The target was a SiaC family regulatory phosphoprotein domain-containing protein from Bacteroidota.

Target sequence: MKTQIPAQAKTPLVEKDLELNIIKIVGVLIPENPMLFFEELYSFTEEFLQKTKKLNLHVDLEYFNTSSARYLYDYLKKVIPISDLQLTWFYDSDDEDILESGKEFEELCKIKFEFVEK

Starting minibinder sequence: RRRRRYFDDDDDDDSEERFEMFRLAVRYLLIIIRVIQNMGFGDEVQDGLIDYYEDELDKLFKKPKNPKEFEASFQVLLKKIKKL

The two are predicted to dock like this:
């Protein structure tokens, strides 16, 4: 059973903890074509959700590009209706762009996020 | 301030404008999605419109522009979207 998607130069580390109902996404998300990463992320998430519907999703992205932003929106749109999702958006205190992006995603997803300053 | 640079950085002024252009592109895409979503189309139509205008935004980003020109071009694009 796969417990992580390893980080690469342009894609983040993804880890799960089924006992805490957590999936963490940590790092940078700037691939030229995000499709393969998000296909793997969605498969990873579906497998998780077969065991528990409660998902604490921790999004800890230092940076992401526009195509990844679109895929992240699509991913969240697919996951929200099939889970009991709580989303924690992490941001550095001096990174107003990451915080603002999180606020936009919160509005797009129409669920409340937790925002955590690192 | 955030100081991590994930794109090429050969000159402070040019690099700062390039980084700002990348940040604006993400912001503008999220605005496009929000505006289209709020129009209340069905999911298939909504996804098609987002696809189309994401491509239009990418075309605007690829032209050699500074942040002010990118903003001006985006506002023209946004007006077209709001007339849907």
């Amino acid at each position: 059973m796969k417990t992580q998607i390893p980080a690469q130069a342009k894609t983040p580390l993804v880890e799960k903890d089924l006992e805490l109902n957590i999936i963490k996404i940590v790092g940078v998300l700037i691939p030229e074509n995000p499709m393969l990463f998000f296909e793997e992320l969605y498969s990873f998430t579906e497998e998780f959700l077969q065991k528990t519907k409660k998902l604490n999703l921790h999004v800890d992205l230092e940076y992401f590009n526009t195509s990844s932003a679109r895929y992240l929106y699509d991913y969240l749109k697919k996951v929200i209706p099939i889970s009991d999702l709580q989303l924690t958006w992490f941001y550095d205190s001096d990174d107003e762009d990451i915080l603002e992006s999180g606020k936009e995603f919160e509005e797009l997803c129409k669920i409340k996020f937790e925002f955590v300053e690192k | 301030r955030r100081r991590r640079r994930y794109f090429d950085d050969d000159d402070d002024d040019d690099s700062e404008e390039r980084f700002e252009m990348f940040r604006l592109a993400v912001r503008y895409l999220l605005i496009i999605i929000r505006v289209i979503q709020n129009m209340g189309f069905g999911d298939e139509v909504q996804d098609g419109l987002i696809d189309y205008y994401e491509d239009e935004l990418d075309k605007l980003f690829k032209k050699p522009k500074n942040p002010k020109e990118f903003e001006a071009s985006f506002q023209v694009l946004l007006k077209k979207i709001k007339k849907l």

All structures and outcomes described here came from computational prediction, and none was measured in an experiment.

## Variant 1: A25E+R34I

In the binder's first helix, A25 grazed target T66, while R34 formed a salt bridge with target E104 and lay against E107 and L108. Replacing both made the modelled interaction much weaker, so the starting design remained the parent, the best design so far and the basis of the next variant. E25 still only grazed T66. I34 kept the packing but could not pair with E104, and binder R23 and R27 lost bridges to target D97 and E100, suggesting a poorer match to this acidic surface.

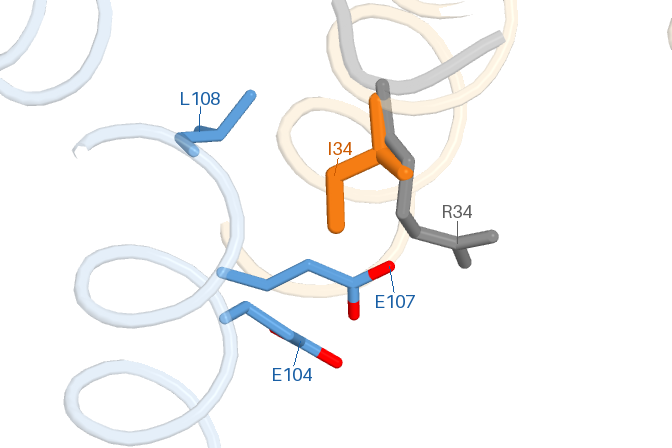
R34I beside target E104, E107 and L108, with the old side chain in gray, the new one in orange and target residues in blue. Each close-up shows one of several predicted models, with close polar atoms joined by dashes; a bond that most other predictions lack is treated as absent in the text.

## Variant 2: D47T+I50L

In the second helix, binder D47 paired with target K77, and I50 rested against target R70. The predicted effect was strongly negative. The variant could not be placed reliably on the target, leaving its contacts unknown. Loss of the negative charge facing K77 was a plausible cause, as was the altered branching at position 50.

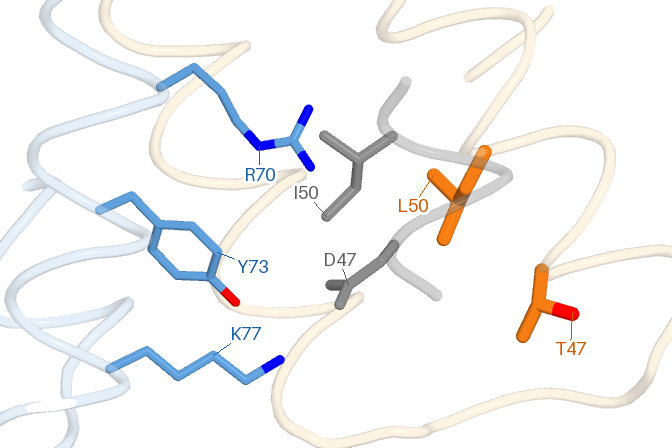
D47T+I50L overlaid on the parent's pose, with target R70, Y73 and K77.

## Variant 3: I33Q+E54K

Binder I33 made hydrophobic contact with target Y73 and L108, and E54 lay along target R70 in a salt bridge. This variant underperformed badly in silico, with no dependable binding arrangement. Glutamine may have been too polar for the hydrophobic patch, and lysine may have repelled R70.

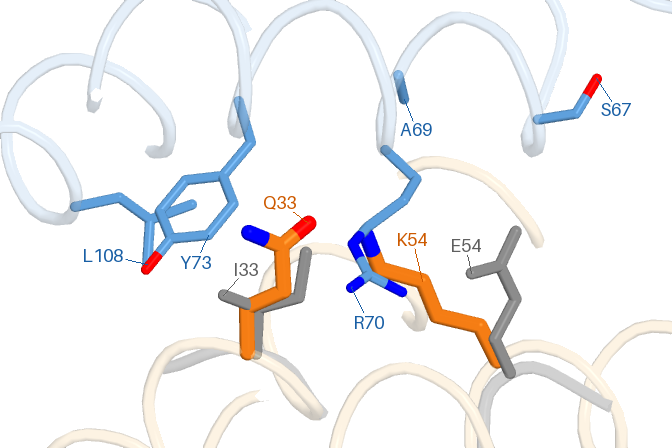
I33Q+E54K overlaid on the parent's pose, with target S67, A69, R70, Y73 and L108.

## Variant 4: I50V+E54R

Binder I50 and E54 both leaned on target R70, the glutamate also pairing with its charge. The substitutions were predicted to impair binding. V50 maintained the packing, but R54 only skimmed target S67 and R70. Binder D47 gained a bridge to R70, while R27 lost its bridge to target E100. The charge reversal seemed the likelier cause, although it was not tested alone.

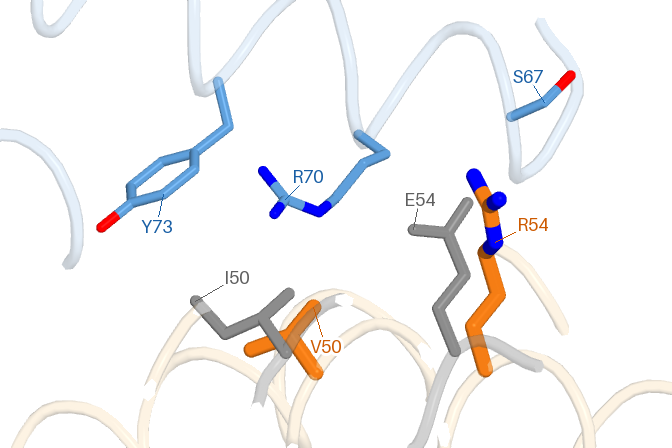
I50V+E54R near target S67, R70 and Y73.

## Variant 5: L29S+D47Q

Binder L29 sat against target T66 and R70, and D47 supplied the countercharge to target K77. The pair was predicted to be very harmful, and no trustworthy complex emerged. Serine offered little of leucine's hydrophobic surface and glutamine carried no charge, so both helices may have lost part of their hold.

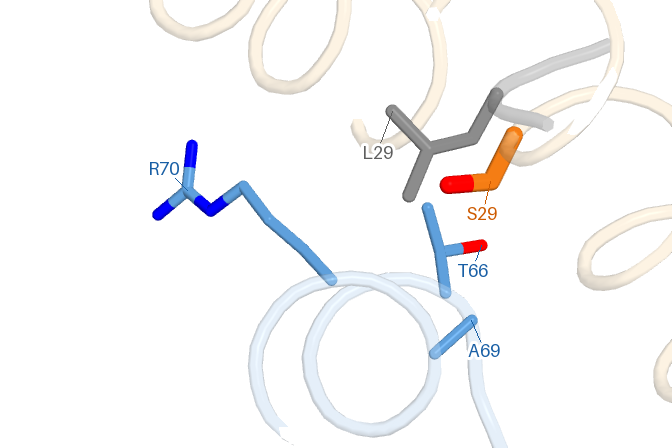
L29S beside target T66, A69 and R70.

## Variant 6: R1Y+R2F

In the binder's N-terminal loop, R1 brushed target D94, and R2 formed salt bridges with target E62, D92 and D95. Predicted binding was essentially unchanged, and the parent was retained. Y1 found no stable partner, whereas F2 settled against target V28, E62 and Y63; binder R27 lost its bridge to target E100. Either the aromatic packing offset the lost bridges, or they had contributed little.

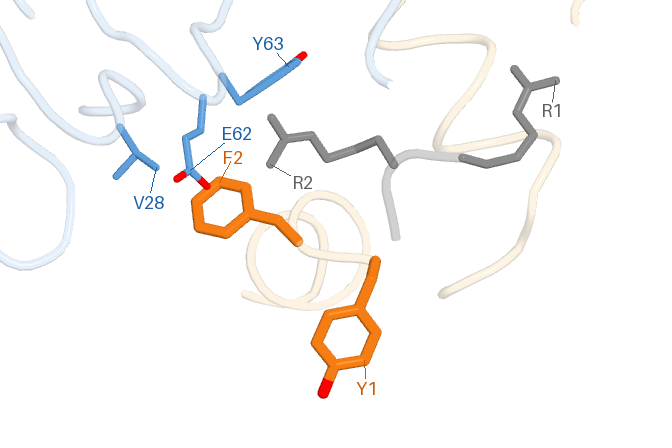
R1Y+R2F near target V28, E62 and Y63, with the parent overlaid on the variant's pose.

## Variant 7: R4Y+R34H

Binder R4 had no persistent target contact, whereas R34 bridged to target E104 and touched E107 and L108. The modelled interaction became far weaker. Y4 just reached target E62, and H34 preserved the packing without the bridge. Binder R27 picked up E104 and Y6 met target I30, apparently without compensating. Histidine, shorter and mostly neutral, probably suited this acidic site less well than arginine.

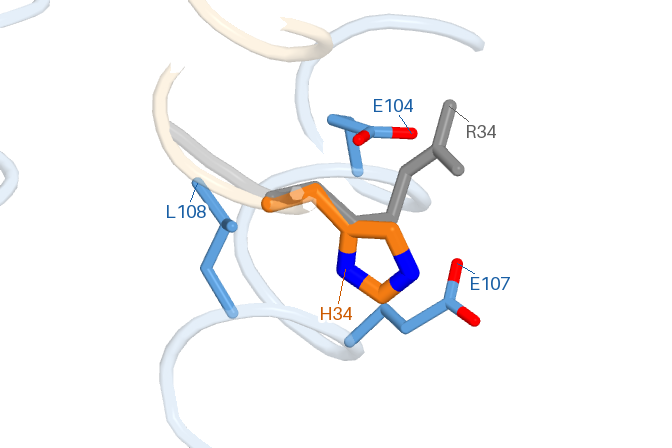
R34H beside target E104, E107 and L108.

## Variant 8: A25M+I33L

Binder A25 lay at the edge of target T66, and I33 fitted against target Y73 and L108. Together the substitutions were predicted to impair binding severely. No reliable placement was obtained, so contacts could not explain the result. Methionine may have crowded T66, or the patch facing position 33 may have needed isoleucine's particular shape.

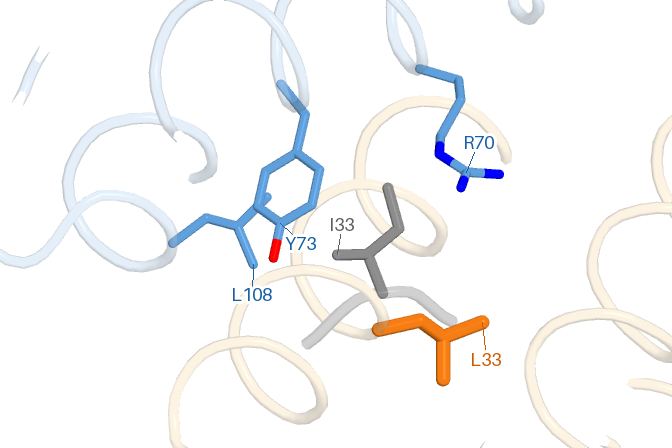
I33L overlaid on the parent's pose, with target R70, Y73 and L108.

## Variant 9: R2H+Y6R

Binder R2 paired with target E62, D92 and D95, while Y6 had no consistent partner. The changes were predicted to be harmless but offered no gain, and were not kept. Neither H2 nor R6 engaged the target steadily. Since nothing replaced the bridges of R2 this time, they were probably dispensable, as exposed charge pairs on flexible ends often are.

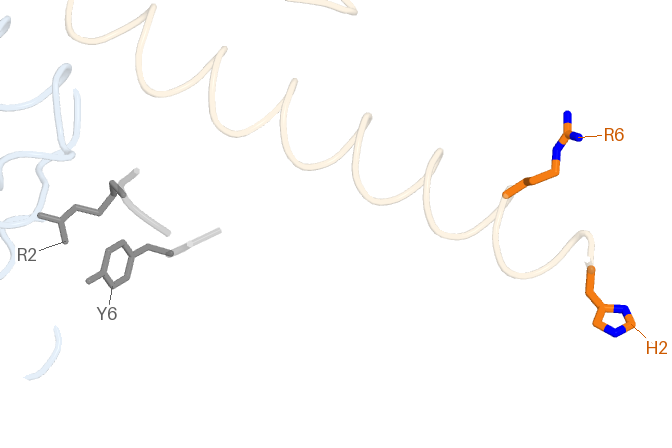
R2H+Y6R with the parent overlaid on the variant's pose and no target residue near enough to draw.

## Variant 10: R2K+A25S

Binder R2 reached the acidic cluster of target E62, D92 and D95, and A25 scarcely met target T66. This variant outperformed the starting design in silico and became the parent. K2 bridged only to D92, but S25 hydrogen-bonded to T66, as did the backbone of binder V26. Given the tolerance already seen at position 2, the small hydroxyl-bearing serine was the likelier source of the gain, though its effect was not isolated.

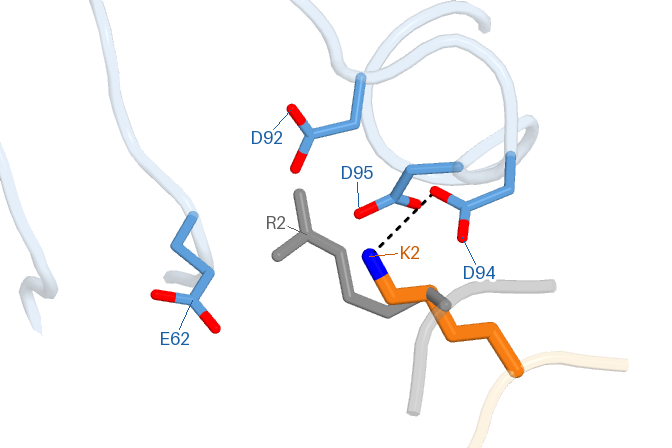
R2K near target E62, D92, D94 and D95.

## Variant 11: Q46L+E54G

In the new parent, Q46 hydrogen-bonded to target Y73 and E54 paired with target R70. The predicted effect was large and negative. L46 only brushed target Y73 and K77, and G54 made no lasting contact, although binder Y6 gained packing against target I30. Losing both polar interactions probably mattered, and glycine may also have destabilized the helix.

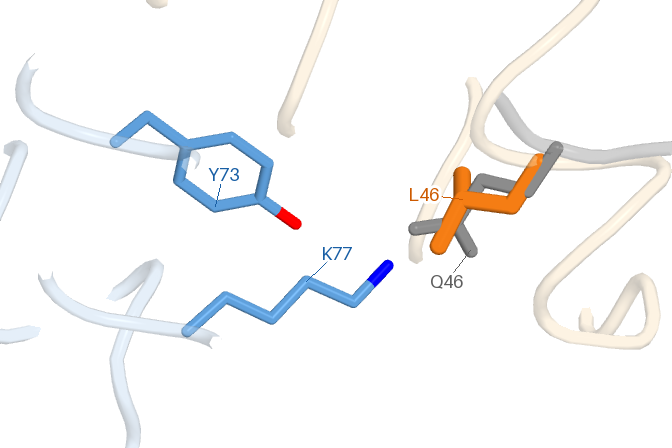
Q46L beside target Y73 and K77.

## Variant 12: R34K+Q37V

Binder R34 bridged to target E104 and rested on L108, while Q37 hydrogen-bonded to target Y73 and the backbone of L108. The modelled interaction weakened sharply. K34 paired with target E104 and E107 but left L108. V37 made neither hydrogen bond, and binder Q46 also lost its bond to Y73. Positive charge at position 34 was thus insufficient here, perhaps because the hydrogen bonds around Y73 had gone.

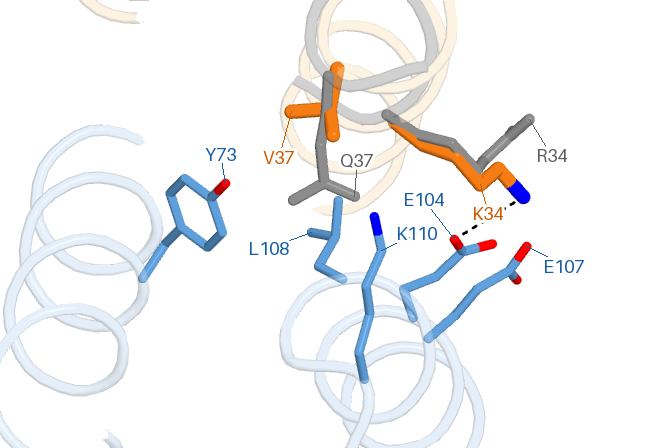
R34K+Q37V among target Y73, E104, E107, L108 and K110.

## Variant 13: R23T+L29F

Binder R23 lay against target D97, and L29 against target T66 and R70. These substitutions were predicted to be highly harmful. T23 and F29 retained the same partners, but the backbone bond from binder V26 to T66 disappeared, along with the packing of binder E54 against R70. The bulkier ring may have disturbed its neighbours, while threonine removed a positive charge beside D97.

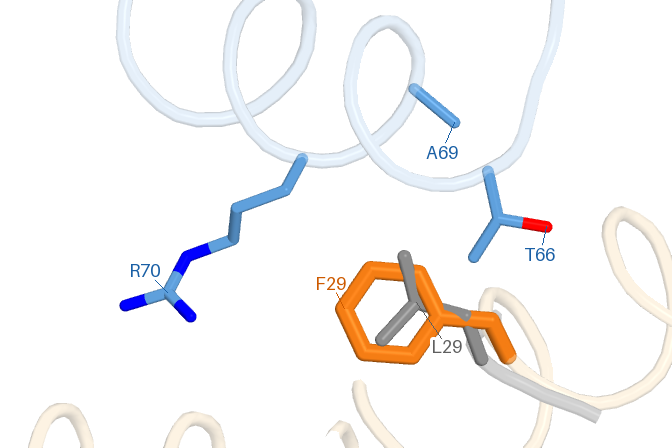
L29F beside target T66, A69 and R70.

## Variant 14: R34V+I50H

Binder R34 engaged target E104 and L108, and I50 flanked target R70. The variant underperformed the parent by a wide margin in silico, and its position on the target was uncertain. Valine could not form a salt bridge and histidine replaced an aliphatic surface with a polar ring; either might have contributed.

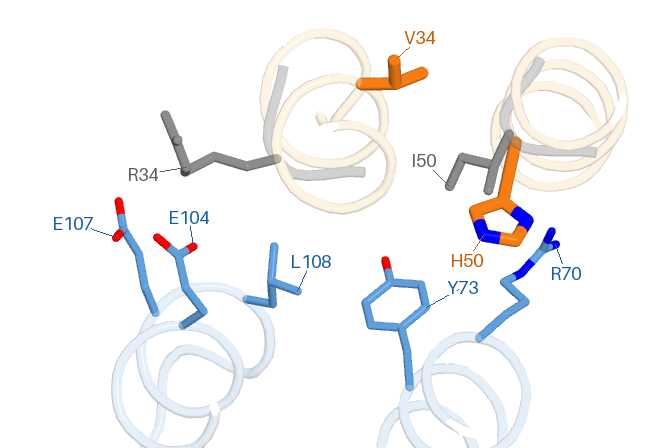
R34V+I50H overlaid on the parent's pose, with target R70, Y73, E104, E107 and L108.

## Variant 15: K2A+F22L

Binder K2 paired with target D92, and F22 made glancing contact with target Y63 and T66. The pair was predicted to impair binding greatly and yielded no credible bound structure. Such modest contacts did not explain the loss. Earlier tolerance at position 2 pointed tentatively to F22L.

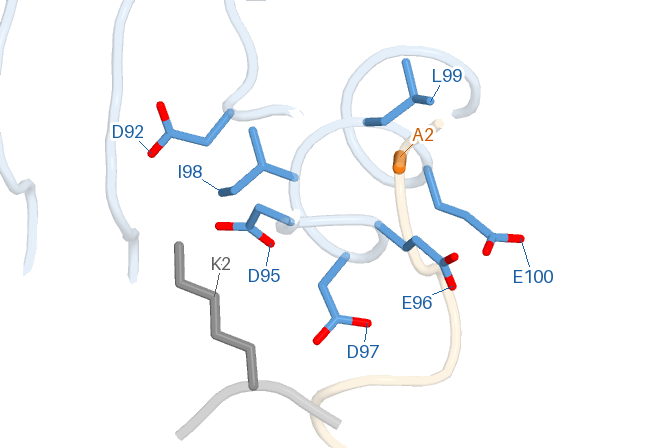
K2A overlaid on the parent's pose, with target D92 and D95 through E100.

## Variant 16: K2E+Y6F

Binder K2 bridged to target D92, while Y6, in this parent, touched target V28 and E62 and hydrogen-bonded to the latter. The predicted effect was neutral, and the parent stayed. Neither new residue held a stable contact, and binder F7 left target Y63. That even a charge reversal was tolerated suggested again that the loop contributed little.

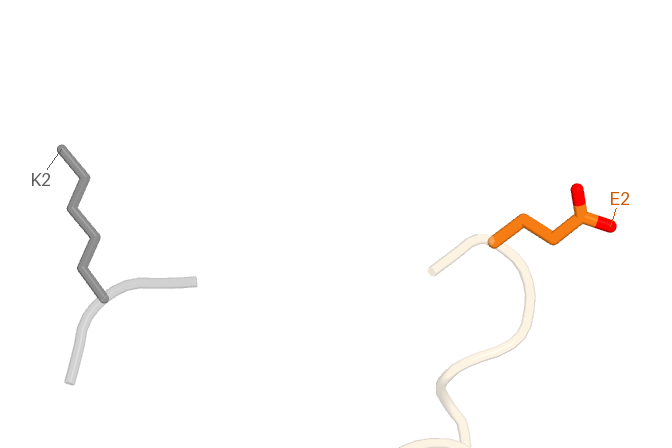
K2E with the parent overlaid on the variant's pose and no target residue close enough to show.

## Variant 17: E16R+Q37E

Binder E16 had no regular target partner, whereas Q37 bonded to target Y73 and the L108 backbone. The modelled interaction became weaker. R16 remained unengaged. E37 held Y73 and gained a bridge to target K77 but lost the backbone bond, probably because glutamate lacks glutamine's hydrogen-bond donor. Binder Q46 and D47 also lost their links to Y73 and K77, so the new carboxylate may have competed with them.

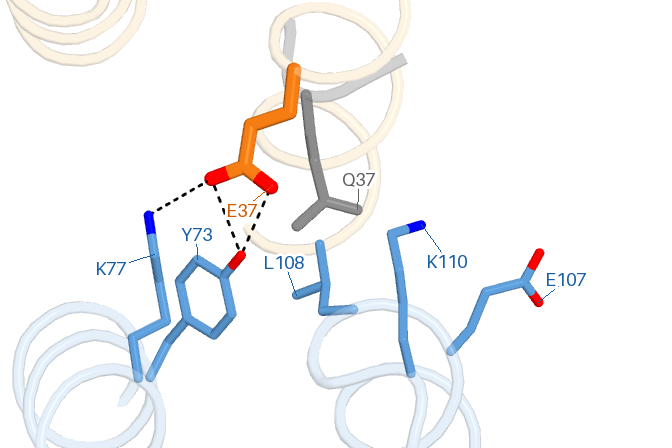
Q37E among target Y73, K77, E107, L108 and K110.

## Variant 18: F22E+L30F

Binder F22 lightly touched target Y63 and T66, and L30 sat against target E104 and F105. The combination was predicted to improve binding and was carried forward. E22 lay against target N65 and hydrogen-bonded to both the side chain and backbone of T66, while F30 spanned target S101, E104, F105 and L108. Nearby packing shifted: binder S25 and L29 gained contact with target T66 and A69, respectively, and V26 left N65. Polar anchoring and fuller hydrophobic coverage may both have helped, but their shares could not be separated.

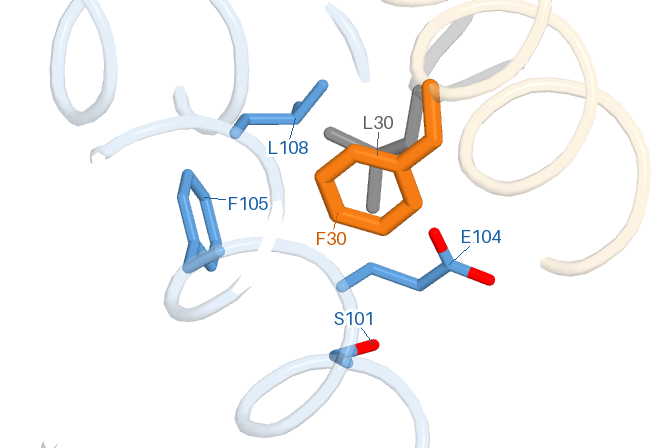
L30F beside target S101, E104, F105 and L108.

## What the predictions favored

The best design overall was variant 18, which carried R2K+F22E+A25S+L30F. Its interface was modelled with confidence, and it was predicted to bind better than the starting design.

Final sequence: RKRRRYFDDDDDDDSEERFEMERLSVRYLFIIIRVIQNMGFGDEVQDGLIDYYEDELDKLFKKPKNPKEFEASFQVLLKKIKKL

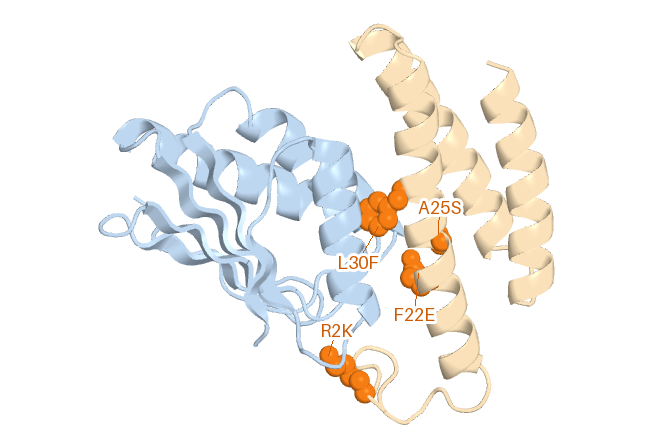
The final complex, with the target in pale blue, the binder in pale orange and side chains that differ from the start as orange spheres.

The predictions favored a first helix with a hydrophobic centre and polar ends, although paired substitutions left each individual preference an inference. At the centre, binder V26 and L29 covered the region around target T66, aromatic F30 lay against target F105 and L108, and I33 met target Y73 and L108. At one end, glutamate at position 22 and a small serine at 25 supplied hydrogen bonds to T66. At the other, glutamine at 37 linked Y73 and the L108 backbone.

Around this core, the predictions favored complementary charges: binder arginines at 23, 27 and 34 facing target D97, E100 and E104, and acidic residues at 47, 51 and 54 facing target K77 and R70, with an aliphatic side chain at 50. Disfavored variants put positive charge or glycine at 54, removed the acid at 47, replaced R34 or Q37, or changed the shape or polarity of L29 or I33. The N-terminal loop appeared largely permissive, so its salt bridges seemed a poor guide to predicted affinity compared with the contacts made by the helices.